The starting design is a 116-residue nanobody directed at a viral Holliday junction resolvase. The structures and binding effects described here all come from structure prediction, and none from a laboratory measurement.

Target sequence: MRYENNEDLKRELKAIKKFVGLFKGSYKKLGPNDIDFRIFDSNNKICAYAEVKGKSCLLKDSFPLYVAARKLVKLCDKRLNPIIMWACEDGIIYAKVPELVGEMRWGGRTEVRDEAVNDKELMVYFEDPKPFKYVKF

Starting nanobody: QVQLVESGGGLVRTGGSLRLSCAASGSVLKSGPMKWYRQAPGLQREWIATIFDGLPPLYASSVEGRFTGSRENEETVYLYLNNLEPEDTAVYYCEVTLRRRGISYWGQGTQVTVSS

Co-folded model of the target and the binder:
């Protein structure tokens, strides 16, 4: 049983509201099988789609950023102007997905030597900060 | 084998300025952000700045407006300390965390002493 679903949603909403506020835009939460949000510009025209991930840290500790590869599959259509965003405790950090270069690794964290905690999900890690932007809350 | 070396510390009067350097060597090529910490005697180590490659730096409120960080190149980061006060007296450390190894690397520190 997950005890953090309400907190996750609150953080996601705070992040997307901050993001669209930067250009006086708006958003619509999409269904569970879709990208999280459709984004509208100040003229109420669709301008982007955004996936939002919670990250329980401050911006100062945000890197490396990472996400499961399966989450990126939803973001592979460049015509959607896809955005990926991490909601940290004190701000958001985000990038245009086509501008990203990441490293894929099986088995989860390479820094963990505990044989009992092998994670076999394919992850994508982003070490280079250059494609990203951040905004404090 | 990652090596971090801080330099530029010293004795300075209140109101003075110093430039600290952090040089990284070894296999640290395109690591994540470099961070500055300081530790005064008897106190816990305090984060003071995060220096990104290509993003604006982040600062602790205690030093914002007085300290400025910059990345010179892939191996060297600077921290400019301006308007120094006696409370800034500490050993200053740089740190980098290598995501691939899950290990934080620290330099030996450089002493900054601010006299009245």
């Amino acid at each position: 049983m997950r005890y953090e679903n309400n907190e996750d949603l609150k953080r996601e909403l705070k992040a997307i509201k901050k993001f669209v506020g930067l250009f006086k835009g708006s958003y619509k939460k999409l269904g569970p099988n879709d990208i999280d949000f459709r984004i509208f510009d100040s003229n109420n025209k669709i301008c982007a789609y955004a996936e939002v991930k919670g990250k329980s840290c401050l911006l100062k500790d945000s890197f490396p950023l990472y996400v499961a590869a399966r989450k990126l599959v939803k973001l592979c259509d460049k015509r959607l102007n896809p955005i990926i965003m991490w909601a940290c405790e004190d701000g958001i950090i985000y990038a245009k997905v086509p501008e990203l270069v990441g490293e894929m690794r099986w088995g989860g964290r390479t820094e963990v030597r505990d044989e009992a905690v092998n994670d076999k999900e394919l992850m994508v890690y982003f070490e280079d900060p250059k494609p990203f932007k951040y905004v404090k809350f | 084998q990652v090596q971090l070396v801080e330099s530029g510390g010293g004795l300075v009067r209140t109101g003075g300025s110093l430039r600290l350097s952090c040089a990284a060597s070894g296999s640290v090529l395109k690591s994540g952000p470099m961070k500055w910490y300081r530790q005064a005697p008897g106190l816990q180590r305090e984060w003071i700045a995060t220096i990104f490659d290509g993003l604006p730096p982040l600062y602790a409120s205690s030093v914002e407006g007085r300290f400025t960080g910059s990345r010179e190149n892939e191996e060297t980061v600077y921290l400019y300390l301006n308007n120094l006060e006696p409370e800034d007296t500490a050993v200053y450390y740089c740190e980098v965390t290598l995501r691939r190894r899950g290990i934080s690397y620290w330099g030996q520190g450089t002493q900054v002493t601010v006299s009245s």

Residues are numbered sequentially along each chain, without an antibody numbering scheme. The nanobody's CDR2 lies across the target's Phe63 and Pro129 and runs alongside the strand carrying Tyr134. Lys35 in CDR1 forms a salt bridge with the target's Asp61, framework Trp47 rests on its Lys60, and CDR3 reaches toward its Glu127 and Arg105. Each round mutates the parent sequence, the best nanobody so far. Mutated residues always belong to the binder, and their contact partners to the target.

## Round 1

Pro33Ala alters a CDR1 residue resting on Phe63. In CDR2, Pro57Val replaces a backbone hydrogen-bond partner of Tyr134, and Leu58Ala shortens a side chain lying against Leu59, Lys60 and Tyr134. The variant underperforms heavily in silico, with no reliable pose. Lost hydrophobic packing is a plausible cause, though no mutation can be singled out.

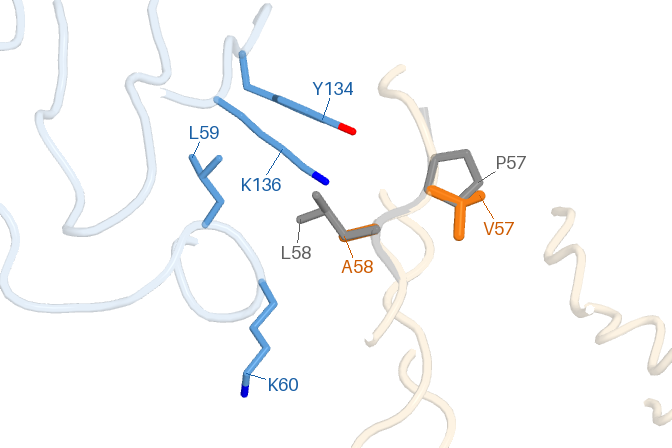
Leu58Ala and Pro57Val are overlaid on the parent pose near Leu59, Lys60 and Tyr134, with old side chains gray, new ones orange and target residues blue. Dashes in these pictures mark polar contacts in a single prediction; the text goes by what most predictions agree on, which may be fewer bonds.

## Round 2

Gly54Ala changes a residue that grazes Lys130, while Pro57Ala and Leu58Gln revisit the contacts around Tyr134. In silico, this design falls far below the parent sequence and cannot be placed confidently. Polar glutamine may suit the leucine's niche poorly, or the loop may need glycine's flexibility.

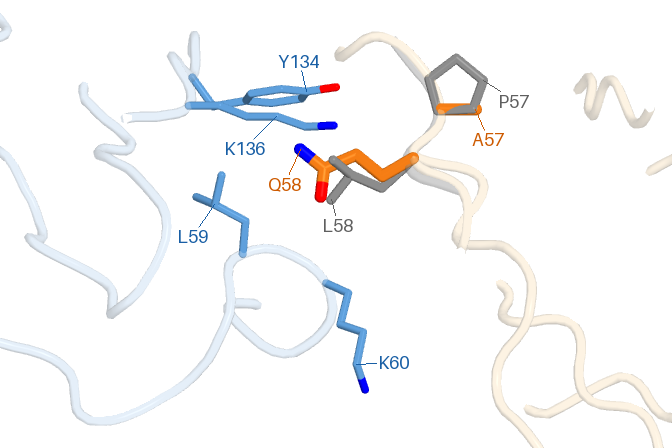
Leu58Gln and Pro57Ala are overlaid on the parent pose near Lys60 and Tyr134.

## Round 3

Asp53Asn neutralizes a residue that pairs with Lys130 but lies near the like-charged Asp128. Leu55Met alters a side chain touching Phe63, Pro129, Phe132, Lys133 and Tyr134, and Gly102Arg changes a CDR3 position without steady contact. The combination plainly underperforms in silico. Asn53 trades the salt bridge for a backbone hydrogen bond with Lys130, Met55 loses Lys133, and Arg102 finds no partner. Either loss could contribute.

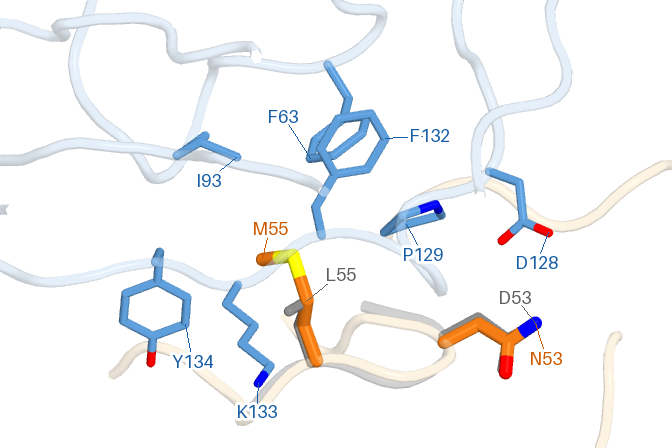
Leu55Met and Asp53Asn appear beside Phe63, Pro129 and Tyr134.

## Round 4

Asp53Asn and Gly102Arg return with Val28Thr, at a CDR1 position free of contacts. The design matches the parent sequence in silico and is not kept. Asn53 only brushes Pro129 and Lys130, Arg102 meets Thr110, and Thr28 remains unengaged. The salt bridge therefore looks dispensable, which casts suspicion on Leu55Met in round 3.

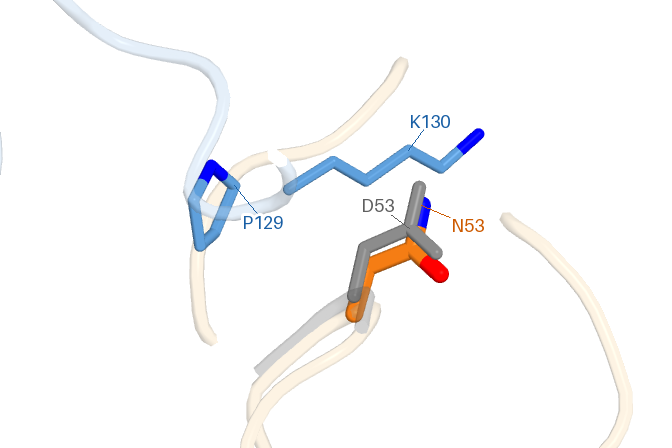
Asp53Asn is shown with Pro129 and Lys130.

## Round 5

Pro56Arg and Pro57Arg replace both prolines whose backbones bond to Tyr134, and Arg101Trp changes an unengaged CDR3 residue. The result underperforms by a wide margin in silico, without a dependable pose. Two added positive charges may be unwelcome near the target's Lys133 and Lys136.

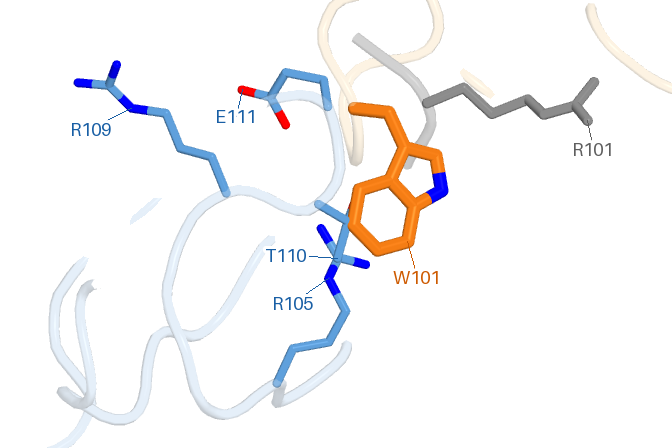
Arg101Trp is overlaid on the parent pose near Arg105 and Thr110.

## Round 6

Ser31Tyr enlarges a CDR1 residue with no steady partner, and Pro56Glu changes a contact with Tyr134. Arg99Leu removes a charge that lies against Pro64 and Glu127, close to Arg105. This variant outperforms in silico and becomes the parent sequence.

Tyr31 now reaches Asp128, Glu56 preserves the backbone bond and packing with Tyr134, and Leu99 adds Phe63 to its contacts. The binder's Arg100 gains a salt bridge with Glu127, although its Leu55 loses Phe132. Broader packing and less repulsion from Arg105 may share the credit.

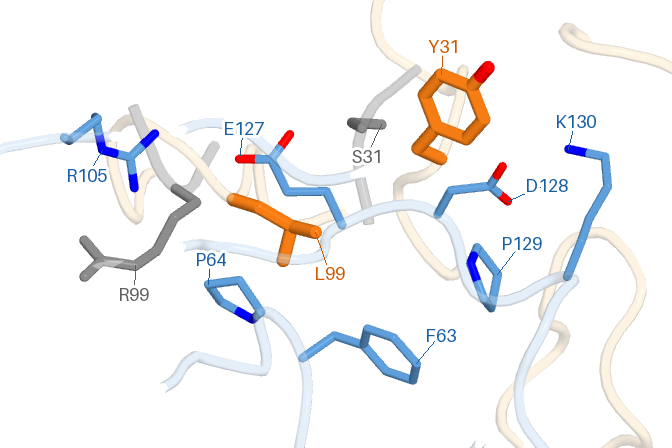
Arg99Leu and Ser31Tyr appear with Phe63, Pro64, Glu127 and Asp128.

## Round 7

Tyr31Phe removes a hydroxyl from the residue on Asp128. Leu55Pro replaces the side chain spanning Phe63, Pro129, Lys133 and Tyr134, and Pro57Lys alters a backbone partner of Tyr134. Severe underperformance follows in silico, and no convincing pose emerges. Proline at 55 could both reduce packing and distort the loop.

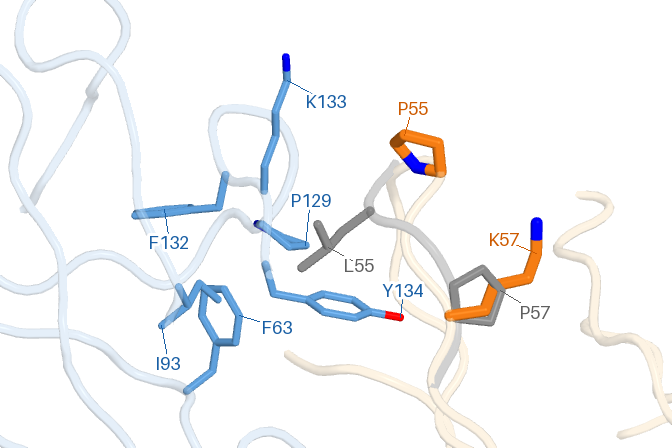
Leu55Pro and Pro57Lys are overlaid on the parent pose near Phe63 and Tyr134.

## Round 8

Met34Phe changes a CDR1 residue without target contact, Phe52Trp enlarges the ring on Phe63 and Pro129, and Asp53Asn again removes the charge between Asp128 and Lys130. Together they outperform in silico and are carried forward.

Trp52 extends to Tyr134, while Asn53 makes only glancing contacts and Phe34 none. The binder's Tyr31 also gains Pro129, and its Leu58 gains Lys136. The larger ring plausibly covers this hydrophobic patch more fully, but it is not tested alone.

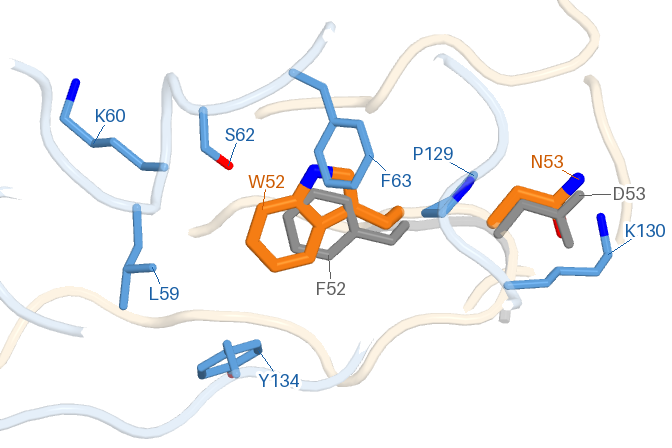
Phe52Trp and Asp53Asn are shown with Phe63, Pro129 and Tyr134.

## Round 9

Tyr31Leu replaces the ring lying on Glu127, Asp128 and Pro129. Arg100Ser removes a side chain that bridges to Glu103 and Glu127 near Arg105. Performance in silico is essentially unchanged, so the parent sequence stays. Leu31 loses steady contact and Ser100 merely grazes Glu127. These contacts seem expendable, perhaps partly because repulsion from Arg105 also disappears.

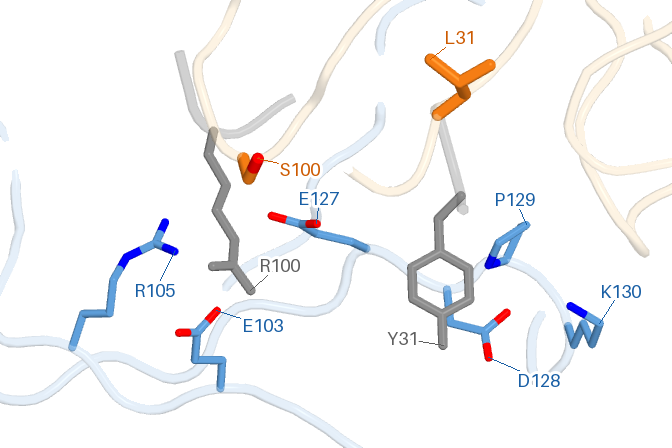
Arg100Ser and Tyr31Leu appear near Glu103, Arg105 and Glu127.

## Round 10

Tyr31Phe modifies the same ring, while Asn53Ala and Gly54Leu change two residues that lightly touch Lys130. The design underperforms markedly in silico and has no trustworthy pose. Since position 31 tolerates leucine, the CDR2 mutations are likelier causes, with bulk at 54 possibly straining the loop.

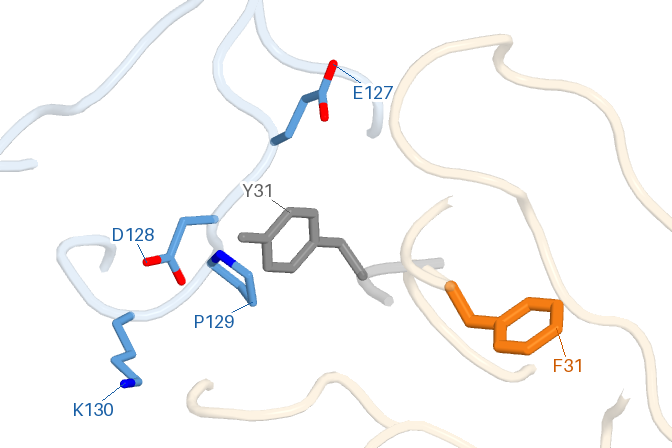
Tyr31Phe is shown beside Glu127, Asp128 and Pro129.

## Round 11

Tyr31Leu recurs with Leu99Arg, which restores arginine where leucine touches Phe63, Pro64 and Glu127. The pair performs on a par with the parent sequence in silico and is set aside. Leu31 again disengages, Arg99 keeps only Glu127, and the binder's Arg100 loses its bridge to that glutamate. The contacts do not explain why this costs so little.

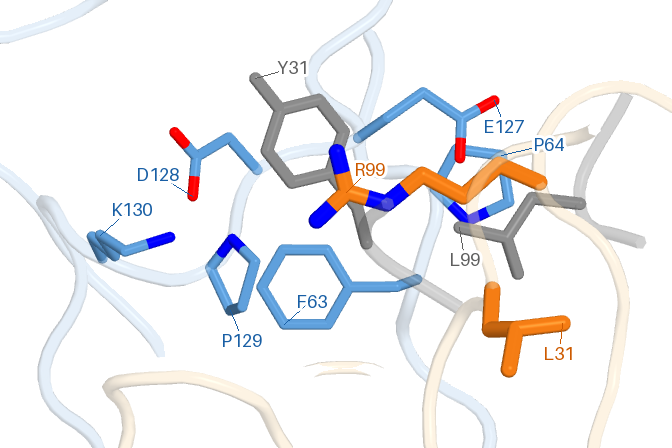
Leu99Arg and Tyr31Leu appear with Phe63, Pro64 and Glu127.

## Round 12

Lys35Arg alters the salt-bridge partner of Asp61, and Leu55Met revisits the side chain between Phe63 and Tyr134. In silico, the variant greatly underperforms. Arg35 bonds to the backbone of Lys60 instead of pairing with Asp61, Met55 exchanges Pro129 for Phe132, and the binder's Glu56 loses its backbone bond to Tyr134. Even conservative mutations appear to disturb this region's fit.

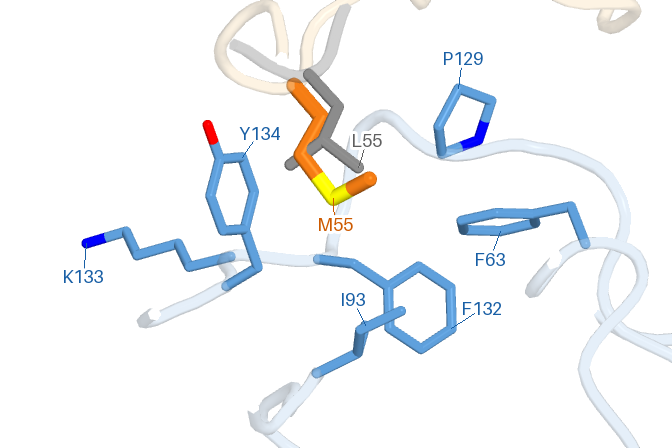
Leu55Met is shown among Phe63, Pro129, Phe132 and Tyr134.

## Round 13

Val28Asn changes an unengaged residue, Tyr31Asn removes the ring along Glu127 to Pro129, and Leu55Ala truncates the contact with Phe63, Pro129, Lys133 and Tyr134. This design ranks far beneath its parent in silico, with its placement unresolved. Alanine probably leaves the hydrophobic site underfilled.

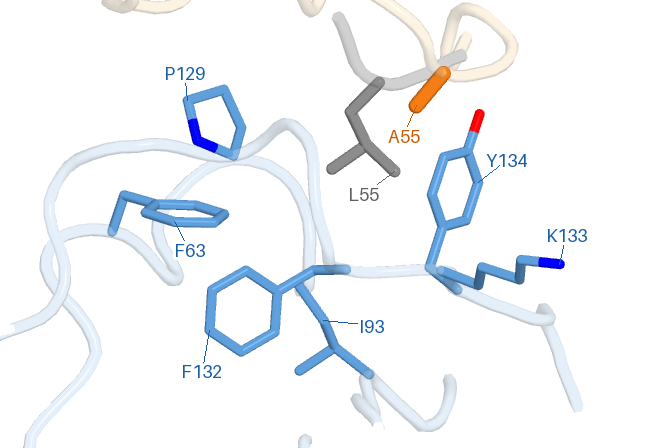
Leu55Ala appears with Phe63, Pro129 and Tyr134.

## Round 14

Leu55Phe puts a ring into that same site, and Glu56Asp shortens a residue that packs against and bonds to Tyr134. The pair underperforms sharply in silico, yielding no credible pose. Phenylalanine may be too bulky, or aspartate may suit the pairing with the strand poorly.

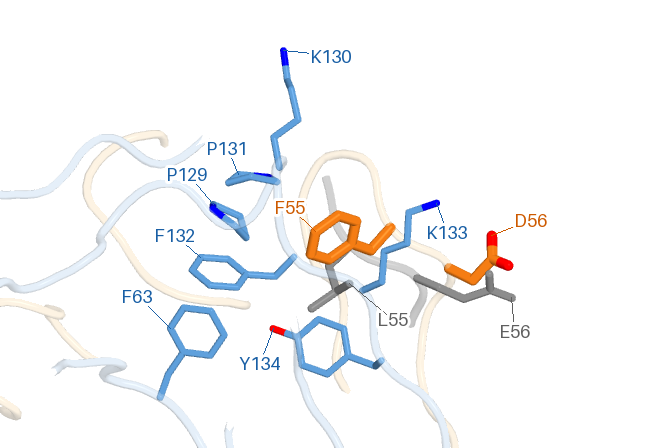
Leu55Phe and Glu56Asp are shown near Phe63, Lys133 and Tyr134.

## Round 15

Val28Asn and Gly32Ala change two CDR1 residues with no steady target contact. The variant outperforms in silico and becomes the parent sequence. Neither new residue engages the target, so contacts offer no explanation, although alanine might stiffen the loop. The result also makes Val28Asn an unlikely culprit in round 13.

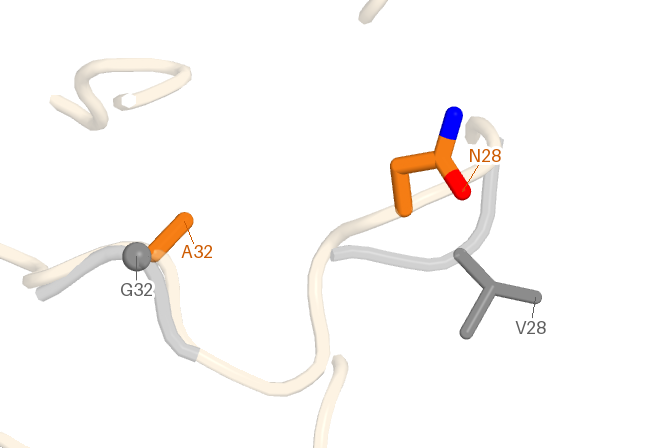
Val28Asn and Gly32Ala are shown, with no target residue close enough to draw.

## Round 16

Tyr31Leu alters the contact with Glu127 and Asp128, Leu55Thr the one spanning Phe63 to Tyr134, and Arg100Lys the bridges to Glu103 and Glu127. The combination underperforms badly in silico. Leu31 and Lys100 retain their predecessors' contacts, whereas Thr55 keeps only Pro129 and adds a hydrogen bond to the Phe132 backbone. That bond apparently cannot replace leucine's packing.

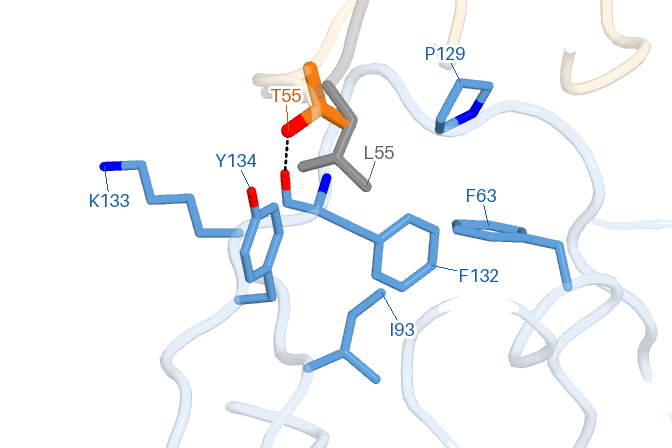
Leu55Thr appears with Phe63, Pro129 and Phe132.

## Round 17

Tyr31Ser removes the ring on Glu127 and Asp128, and Lys35Trp replaces the partner of Asp61. The in silico result is far poorer, and the pose is uncertain. Earlier designs dock with serine at 31, which implicates the bulky, uncharged tryptophan.

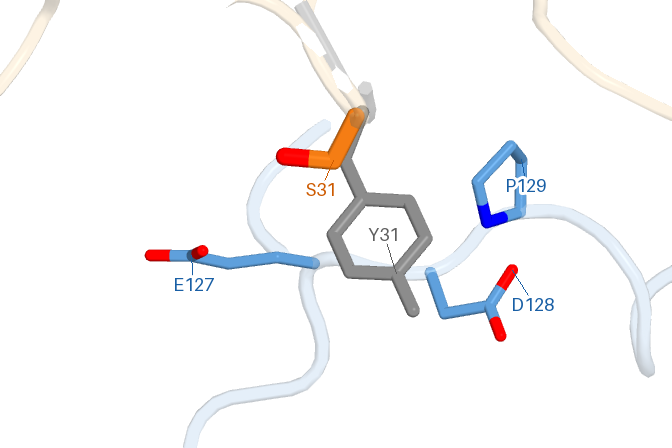
Tyr31Ser is overlaid on the parent pose near Glu127 and Asp128.

## Round 18

Pro57Ala changes a backbone partner of Tyr134, while Thr97Val and Arg101Glu alter unengaged CDR3 residues. The design is about level with its parent in silico and is not adopted. Ala57 keeps the hydrogen bond, which needs no proline ring, and the other two remain without partners. Round 2's decline thus more likely reflects Gly54Ala or Leu58Gln.

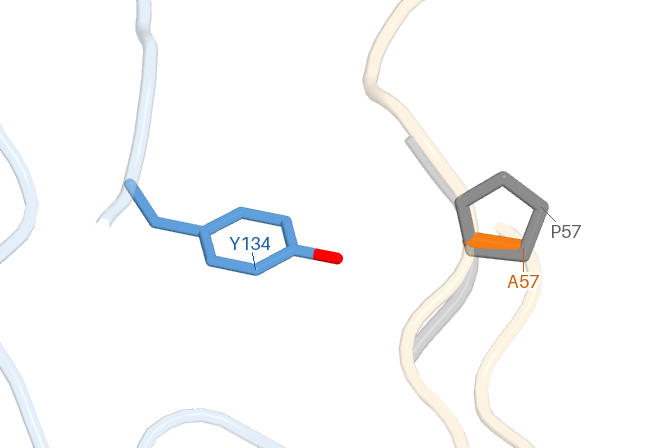
Pro57Ala is shown beside Tyr134.

## The resulting design and the target's preferences

The best design is that of round 15, which far outperforms the start in silico and has a confidently predicted interface. It carries Val28Asn, Ser31Tyr, Gly32Ala, Met34Phe, Phe52Trp, Asp53Asn, Pro56Glu and Arg99Leu.

Final nanobody: QVQLVESGGGLVRTGGSLRLSCAASGSNLKYAPFKWYRQAPGLQREWIATIWNGLEPLYASSVEGRFTGSRENEETVYLYLNNLEPEDTAVYYCEVTLLRRGISYWGQGTQVTVSS

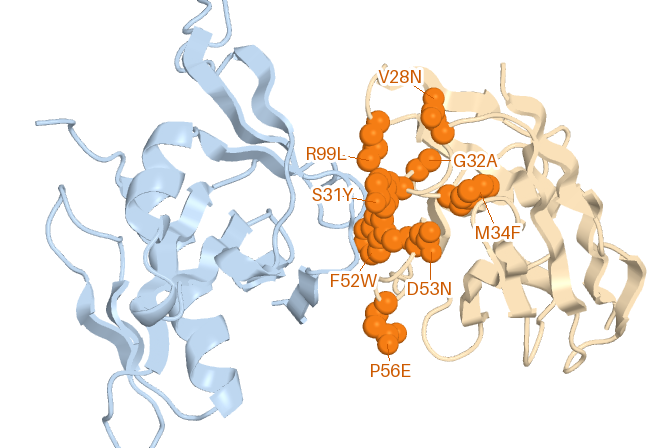
The final complex shows the target in pale blue, the binder in pale orange and the side chains that differ from the start as orange spheres.

The predictions favor a binder whose CDR2 covers the target's Phe63, Pro129 and Tyr134 with a large aromatic residue at 52 and leucine at 55. Binder positions 56 and 57 supply backbone hydrogen bonds to Tyr134, accepting glutamate and alanine respectively as well as proline. Leucine at 58 packs against the target's Leu59, Lys60 and Tyr134, and lysine at 35 pairs with its Asp61. The binder's Tyr31, Leu99 and Arg100 add contacts around the target's Glu127 but tolerate some substitution.

The models argue most consistently against replacing the binder's Leu55, since every variant with methionine, proline, alanine, phenylalanine or threonine there underperforms. Replacing its Lys35, Gly54 or Leu58, or putting a positive charge at 57, also looks unfavorable, though each of these mutations is only tested alongside others.